# Side-chain changes in a minibinder against a DUF7793 protein

The target was a DUF7793 domain-containing protein from Sorangium cellulosum, possibly just one domain of it: MKTREIVTSAQILRLEDDGILRATAFPVHMSLAYAQEVVRATIDLAGGKPRPVLVDIRAQKTVDRAAREYFAGAEAAQGHCALALLVDSPVSKAIGNFFLALSQAPVPRKLFTDEEDAMRWLRGFLR

The starting binder had 63 residues: PSEKVIKLAIKVIAIIVGATAIYQLFLANGGKDPLDAERVKYFLKDAAEEAKDALKEIKRELQ

Modelled complex:
Amino acid sequence: MKTREIVTSAQILRLEDDGILRATAFPVHMSLAYAQEVVRATIDLAGGKPRPVLVDIRAQKTVDRAAREYFAGAEAAQGHCALALLVDSPVSKAIGNFFLALSQAPVPRKLFTDEEDAMRWLRGFLR
Amino acid sequence: PSEKVIKLAIKVIAIIVGATAIYQLFLANGGKDPLDAERVKYFLKDAAEEAKDALKEIKRELQ
């Protein structure tokens, strides 16, 4: 029943009772240093078992190339088994999909504009 | 040309096509959302840098 929150410079993160990790991005620029904080918080909350993750990035401004590449890398993959990104517009969705296609990651990643669709997709990764 | 050069060239083409498509989508959606405008501006800069880096690598490989 107890959930734990971690607040980082760029996101607030919580592991929910259903085993899905939920994060909400603050309206700040995502630097590499901030991305490292977020990934390490994700690993900590995961507790040795990669979780399906929902990240609400609807408030996020912009993201450094280095941060984007770090999120696609091996350290980031340790904390999650699937990543759903919640965006607010078709333009933001198209930008996100462009960069996801450019940077192959070892973990499934998908963008959504509908939160329930994102959650349905993530539930397929629960064990 | 080498397989590396071919992959880099495909990447450059994909960046140009994708950036054009995203810019046109932004215009089709009204082009007035300030947050979308900021994201598109940054995206175009980032995409140009990706393309420039890929082109420099192609030049290095052909020397």
């Amino acid at each position: 029943m107890k959930t734990r929150e971690i607040v980082t410079s760029a996101q607030i993160l919580r592991l929910e009772d259903d085993g899905i990790l939920r994060a909400t991005a603050f309206p700040v620029h995502m630097s590499l240093a901030y991305a490292q904080e977020v990934v390490r918080a994700t690993i900590d909350l995961a507790g040795g078992k990669p979780r399906p993750v929902l990240v609400d990035i609807r408030a996020q401004k912009t993201v450094d190339r280095a941060a984007r590449e770090y999120f696609a890398g091996a350290e980031a993959a340790q904390g999650h088994c699937a990543l759903a990104l919640l965006v607010d517009s078709p333009v933001s969705k198209a930008i996100g999909n462009f960069f996801l296609a450019l940077s192959q990651a070892p973990v499934p990643r998908k963008l959504f504009t509908d939160e329930e669709d994102a959650m349905r997709w993530l539930r397929g990764f629960l064990r | 040309p080498s397989e590396k050069v071919i992959k880099l060239a495909i990447k450059v083409i994909a960046i140009i096509v994708g950036a054009t498509a995203i810019y046109q989508l932004f215009l089709a959606n009204g082009g007035k959302d300030p947050l979308d405008a900021e994201r598109v501006k940054y995206f175009l800069k980032d995409a140009a840098e990706e393309a420039k880096d890929a082109l420099k690598e192609i030049k290095r490989e052909l020397q």

The target's site centred on a hydrophobic helical face made of Val91, Ala94, Ile95, Phe98, Phe99 and Leu102. Beside it lay loops carrying Arg58 to Val63, Asp88 and Ser89, and a charged helical patch with Arg65, Arg68 and Glu69. The binder covered this surface with two helices.

All structures and binding effects here, however plausible, were computed rather than measured. Each trial applied several changes to the best design so far, called the reference.

## The loops and the charged patch

Trial 1 was K11Y+E38Q+R39W. Binder Lys11 had rested on target Leu102, and binder Glu38 had grazed target Lys61 and Thr62. Binder Arg39 had formed a salt bridge with target Asp88 and hydrogen bonds to target Ser92 and the backbone of Arg58 and Gln60. In the prediction, the variant seemed to bind far less strongly than the reference. It could not be placed reliably, but tryptophan plausibly failed to replace arginine's charge and hydrogen bonding.

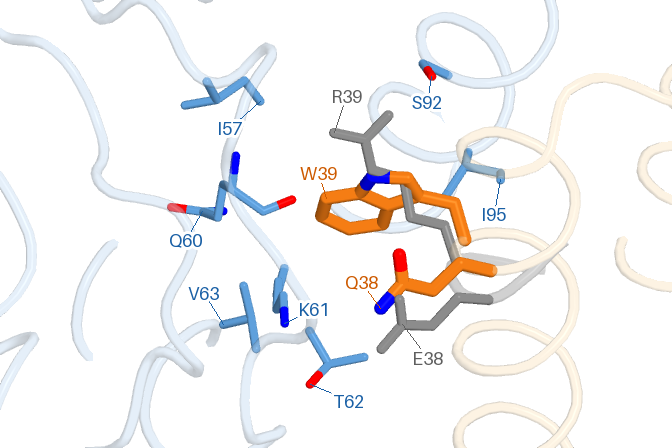
R39W and E38Q near target Gln60, Lys61, Thr62 and Ser92, with old side chains gray, new ones orange and target residues blue. Throughout, dashed lines are the polar contacts of just the one model drawn; some don't hold up in repeat predictions, and the text doesn't count them.

Trial 2 was A14T+I22G+D46A. Binder Ala14 had brushed target Phe98, binder Ile22 had covered target Ala94, Ile95 and Phe98, and binder Asp46 had paired with target Arg68 while touching Phe99. Binding was computed for the set, which hurt it badly. No dependable pose emerged. Glycine removes a packing surface and tends to weaken helices, while alanine cannot form a salt bridge, so either could have contributed.

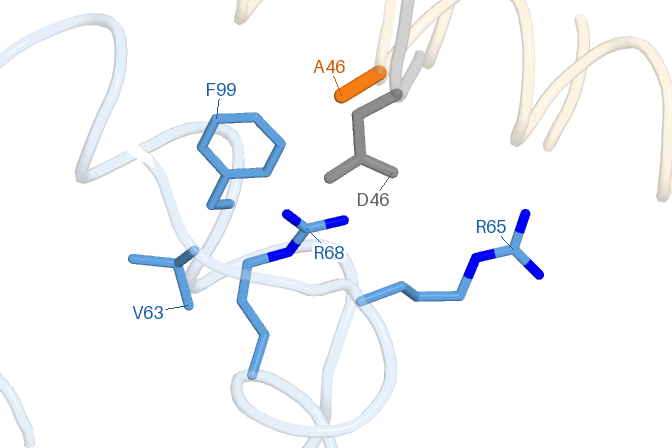
D46A beside target Arg65, Arg68 and Phe99.

Trial 3 was N29E+Y42W+E50Q. Binder Asn29 had skimmed target Pro90 and Val91. Binder Tyr42 had lain against target His29, Thr62 and Val63 and hydrogen-bonded to Asp64. Binder Glu50 had bridged target Arg65 and Arg68, close to the like-charged Glu69. The predicted outcome against the reference was a gain, and all three changes were carried forward.

Binder Glu29 now reached target Val91, binder Trp42 kept target His29 and Thr62, and binder Gln50 leaned on target Arg65 without the salt bridges. Added packing or relief from repulsion may have helped, but no change was isolated.

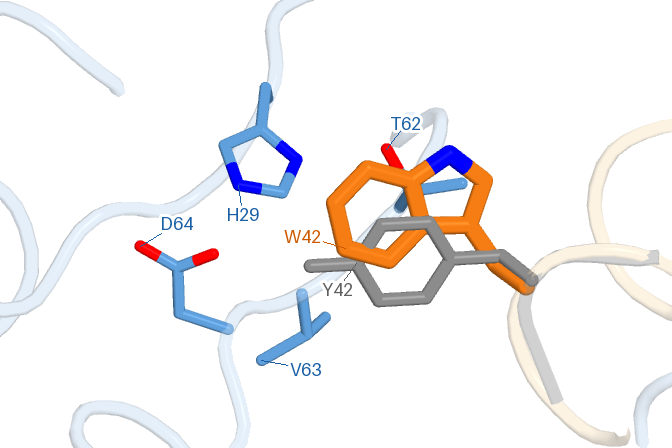
Y42W beside target His29, Thr62, Val63 and Asp64.

Trial 4 was R39M+F43L+Q50M. Binder Arg39 had held its polar network, binder Phe43 had sat among target Ile95, Phe98 and Phe99, and binder Gln50 had touched target Arg65. When it came to this variant, predicted binding got worse. Binder Met39 made only glancing contacts and Leu43 lost target Ile95, although binder Met50 spread across target Arg65, Phe98, Phe99 and Leu102. That new hydrophobic contact apparently could not repay the losses.

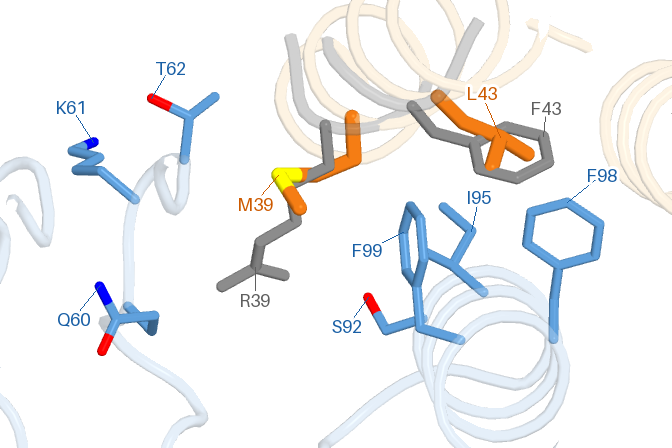
R39M and F43L with target Gln60, Ser92, Ile95, Phe98 and Phe99.

Trial 5 was L35R+R39E+D46M. Binder Leu35 had grazed target Arg58 and Lys61, while binder Arg39 and Asp46 had paired with target Asp88 and Arg68, respectively. The modelled variant seemed to bind less strongly than the reference. Binder Arg35 took over the bridge to target Asp88, and binder Glu39 hydrogen-bonded to target Ser92, but the bonds to the target's loop backbone and Arg68 were gone. Moving the positive charge probably replaced only part of what had been removed.

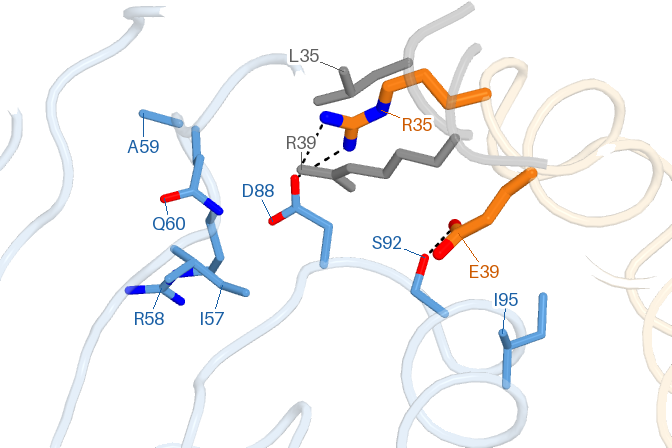
R39E and L35R with target Arg58, Gln60, Asp88 and Ser92.

## The hydrophobic face and its borders

Trial 6 was I15V+F26V+F43V. Binder Ile15 had contacted target Phe98, binder Phe26 had covered target Val91, and binder Phe43 had met target Ile95, Phe98 and Phe99. Binding was evaluated for the three valines, which were predicted to hurt it. Binder Val15 and Val26 scarcely reached the surface, and Val43 kept only target Phe98. Binder Arg39 also lost its salt bridge. The valines were probably too short to fill the interface.

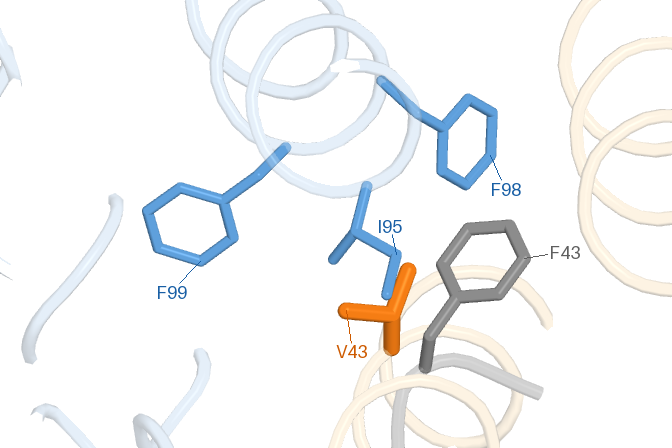
F43V facing target Ile95, Phe98 and Phe99.

Trial 7 was G18I+E29Y+D36L. Binder Gly18 had hardly met target Phe98, and binder Glu29 and Asp36 had both touched target Val91. That aspartate had also hydrogen-bonded to target Ser89 and Ser92, close to the negative Asp88. Compared with the reference, the computed outcome was a loss. Binder Ile18 now met target Phe98, though binder Ile22 lost it, and binder Tyr29 lay over target Ser89 to Val91. Binder Leu36 kept only target Val91, suggesting that the serine hydrogen bonds had been worth the nearby like charge.

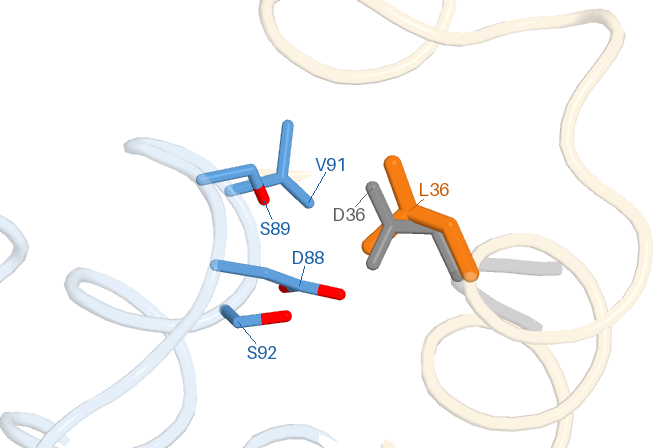
D36L among target Asp88, Ser89, Val91 and Ser92.

Trial 8 was I15K+E49Y+Q50I. Binder Ile15 had rested on target Phe98, while binder Gln50 and, faintly, Glu49 had touched target Arg65. With these changes, predicted binding got much worse. Binder Lys15 lay against target Phe98 and Leu102, binder Tyr49 met target Arg65, and binder Ile50 made little contact. Putting a charge against hydrophobic residues may have been costly, though the contacts alone did not explain so large a drop.

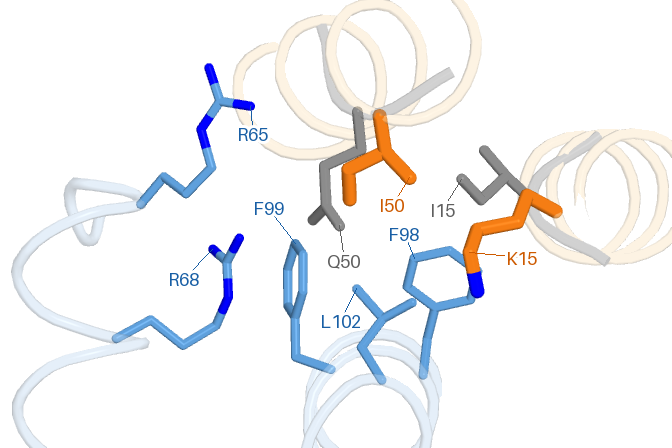
I15K and Q50I with target Arg65, Arg68, Phe98 and Leu102.

Trial 9 was E29K+E38D+D46N. Binder Glu29 had touched target Val91, binder Glu38 had brushed target Lys61 and Thr62, and binder Asp46 had bridged to target Arg68. By the prediction, this variant appeared to bind more weakly than the reference. Binder Lys29 shifted to target Pro90, and binder Asp38 had no consistent partner. Binder Asn46 still touched target Phe99 but offered Arg68 a hydrogen bond in place of the salt bridge. Since asparagine is shaped much like aspartate, the missing charge was one plausible cause.

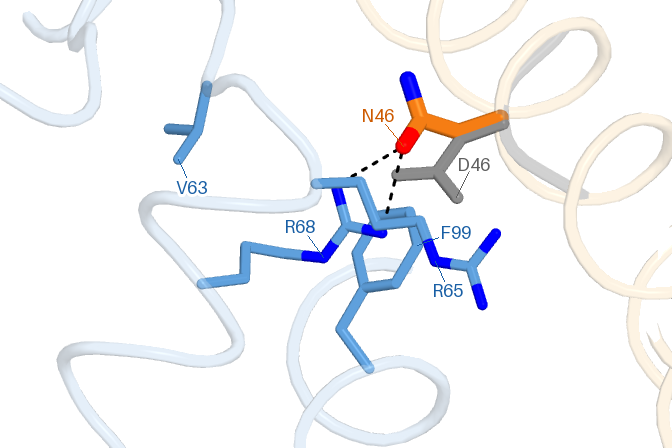
D46N next to target Arg65, Arg68 and Phe99.

Trial 10 was L25A+D36I+F43Y. Binder Leu25 had covered target Pro90 and Val91, binder Asp36 had bonded to target Ser89 and Ser92, and binder Phe43 had nestled against target Ile95, Phe98 and Phe99. Binding was modelled for the combination, which damaged it severely. There was no trustworthy pose to inspect. Lost packing, lost hydrogen bonds and a hydroxyl in hydrophobic surroundings were all possible reasons.

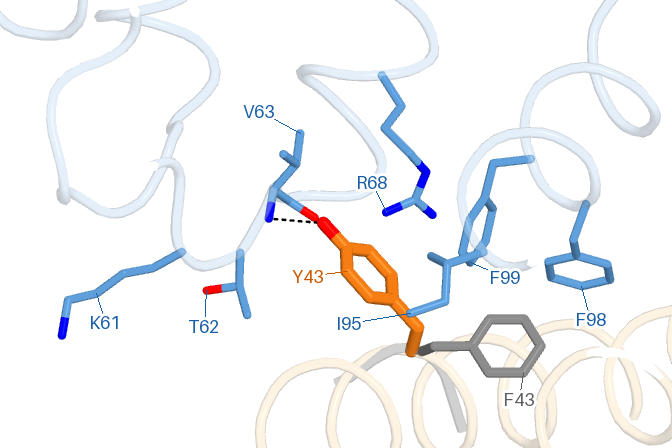
F43Y with target Val63, Arg68, Ile95, Phe98 and Phe99.

## The binder's connecting loop and the polar contacts

Trial 11 was D33Y+W42Y+Q50E. Asp33, in the binder's loop, had lacked a steady partner. Binder Trp42 had touched target His29 and Thr62, and binder Gln50 had leaned on target Arg65. The predicted result relative to the reference was a gain, and this variant became the new reference.

Binder Tyr33 lay across target Asp88, Ser89 and Pro90, binder Tyr42 kept the tryptophan's partners, and binder Glu50 regained its bridges to target Arg65 and Arg68. Positions 42 and 50 had thus returned to their starting residues. The new loop contact, the removal of an acid near an acidic target residue and the restored bridges could each have helped.

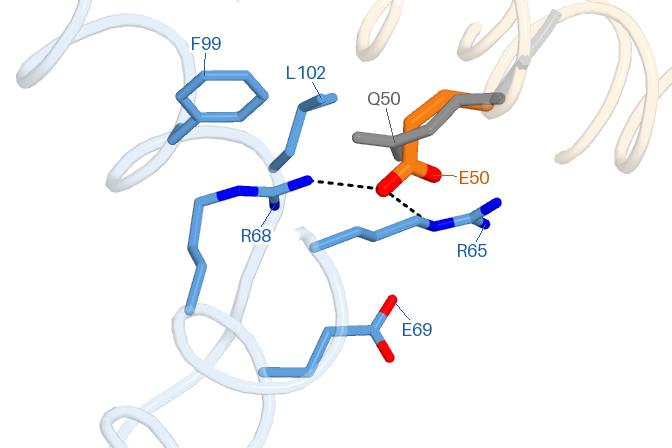
Q50E beside target Arg65, Arg68 and Glu69.

Trial 12 was G18M+E38L+R39E. Binder Gly18 had skimmed target Phe98, binder Glu38 had rested on target Thr62, and binder Arg39 had linked the target's loop backbone, Asp88 and Ser92. As for this set, computed binding became far worse. The binder's placement was uncertain, but glutamate would be expected to repel target Asp88 and could not donate hydrogen bonds to backbone carbonyls.

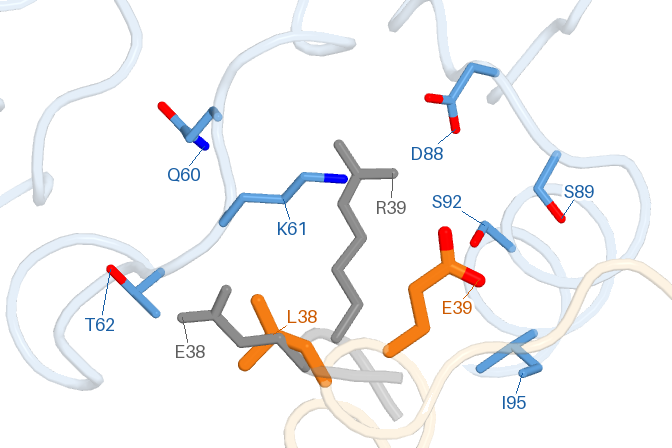
R39E and E38L near target Gln60, Thr62, Asp88 and Ser92.

Trial 13 was E29H+D46I+E50S. In this reference, binder Glu29 had only brushed target Pro90 and Val91. Binder Asp46 had paired with target Arg68, and binder Glu50 with target Arg65 and Arg68. The variant seemed, as modelled, to bind less strongly than the reference. The binder's new histidine touched target Pro90 and its Ile46 touched target Phe99, but neither that isoleucine nor binder Ser50 could form a salt bridge. Poorer charge matching with the arginines was the likely cost.

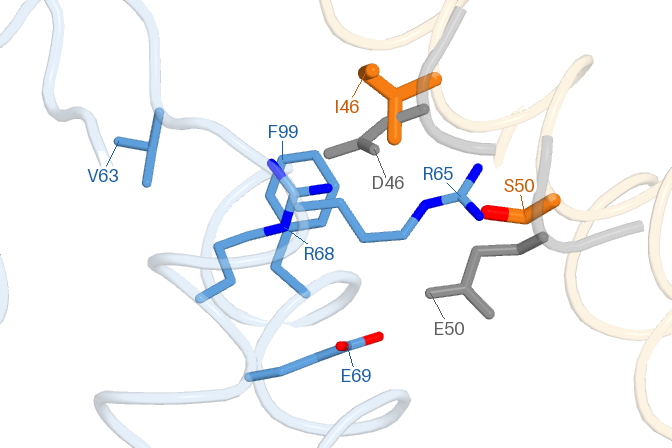
E50S and D46I with target Arg65, Arg68, Glu69 and Phe99.

Trial 14 was Y33N+L35N+V40I. Binder Tyr33 had covered target Asp88 to Pro90. Binder Leu35 had just reached target Arg58 and Ala59, as binder Val40 had target Val91 and Ile95. Binding was predicted for these changes, which neither clearly helped nor hurt, so the reference stayed. Binder Asn33 hydrogen-bonded to the side chain and backbone of target Asp88 and touched Ser89, while binder Asn35 and Ile40 remained marginal. Polar contacts may have made up for the ring's packing.

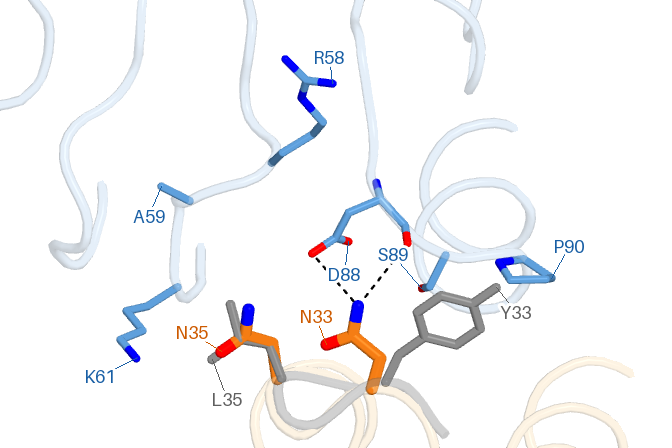
Y33N and L35N near target Arg58, Asp88, Ser89 and Pro90.

## Across both binder helices

Trial 15 was I22W+R39E+D46L. Binder Ile22 had fitted against target Ala94, Ile95 and Phe98, while binder Arg39 and Asp46 had bridged to target Asp88 and Arg68. The predicted outcome against the reference was a large loss. No reliable pose was found. Both charge pairings would have been broken, and tryptophan may also have crowded the hydrophobic face.

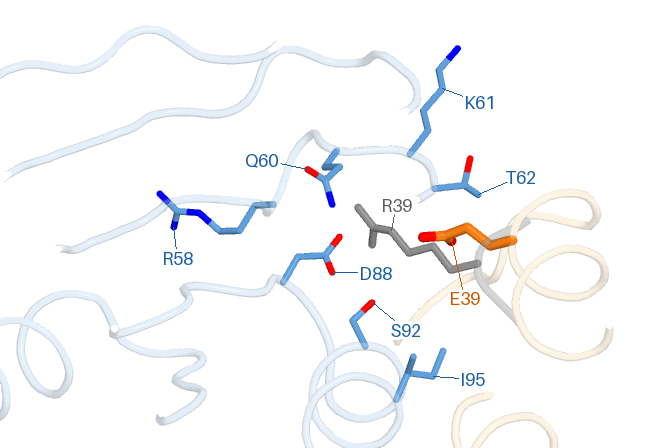
R39E, with the variant laid onto the earlier design's pose, near target Arg58, Gln60, Asp88 and Ser92.

Trial 16 was I15F+R39E+D46Y. Binder Ile15 had touched target Phe98 and Leu102, and binder Arg39 and Asp46 had held the same salt bridges. When it came to this combination, expected binding fell sharply. The placement was again unresolved. Losing the same charge pairings as in the previous trial suggested a shared cause, leaving the phenylalanine's own effect unknown.

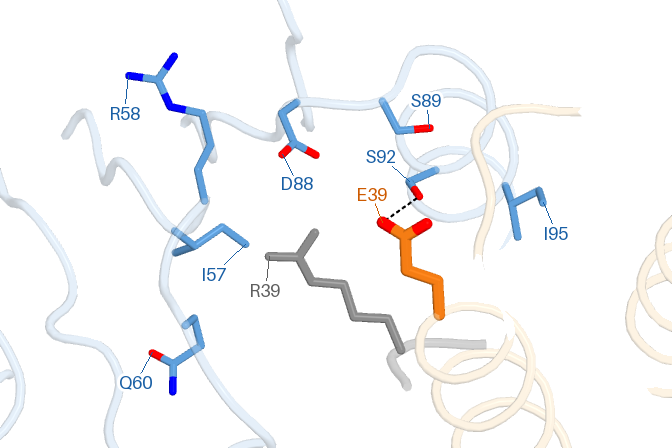
R39E among target Arg58, Gln60, Asp88, Ser89 and Ser92.

Trial 17 was L35Q+V40L+F43Y. Binder Leu35 had grazed target Arg58 and Ala59, binder Val40 had grazed target Val91 and Ile95, and binder Phe43 had pressed against target Ile95, Phe98 and Phe99. The variant seemed in the prediction to bind less strongly than the reference. Binder Gln35 and Leu40 stayed peripheral and Tyr43 kept the ring's partners, but binder Ile15 lost target Leu102 and binder Ile22 lost target Phe98. The hydroxyl or the larger leucine may have nudged the binder's first helix out of place.

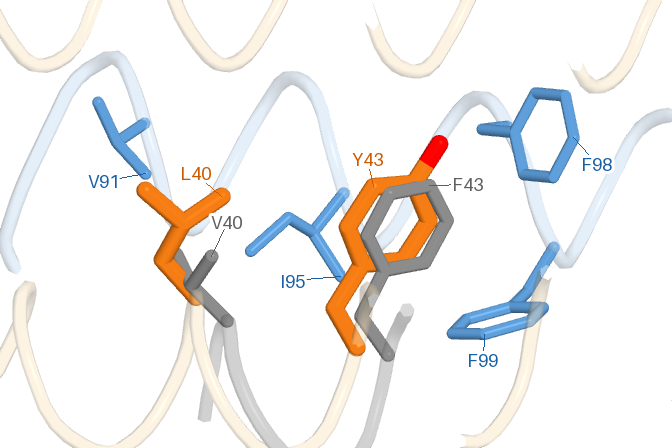
F43Y and V40L facing target Val91, Ile95, Phe98 and Phe99.

## The whole interface

The best design overall came from trial 11: PSEKVIKLAIKVIAIIVGATAIYQLFLAEGGKYPLDAERVKYFLKDAAEEAKDALKEIKRELQ

It differed from the start only by N29E+D33Y, yet was predicted to bind far better. Binder Tyr33 made the more obvious new contact, but neither change was tested alone.

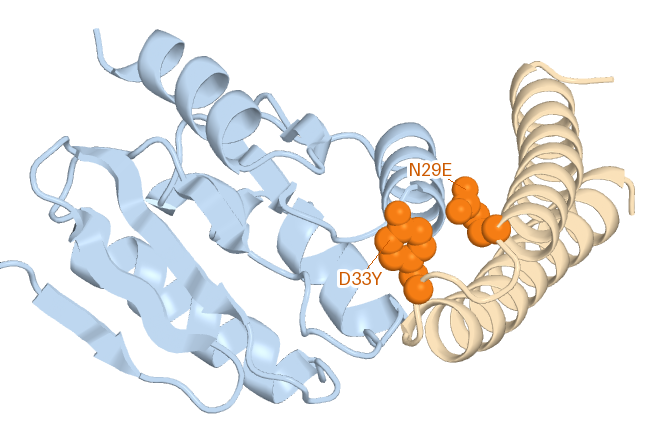
The final complex, with the target pale blue, the binder pale orange and the side chains changed by N29E+D33Y as orange spheres.

Because changes came in groups, the preferences at each position remained inferences. On the target's hydrophobic face, the predictions favored well-fitted nonpolar side chains: binder Ile15, Ile22, Leu25 and Phe43. Around it they favored specific polar partners, with binder Arg39 holding the target's loop backbone, Asp88 and Ser92, binder Asp36 bonding to the target's serines, and binder Asp46 pairing with target Arg68.

Other binder positions looked more flexible. Position 33 could meet the target's Asp88 loop with tyrosine or asparagine, and improved designs carried glutamate at 29, tyrosine or tryptophan at 42, and glutamate or glutamine at 50. The predictions argued against replacing binder Arg39, Asp36 or Asp46, shrinking the hydrophobic side chains, or putting a charge at 15 or a hydroxyl at 43. Extra packing elsewhere did not rescue the variants that gave up those three polar residues.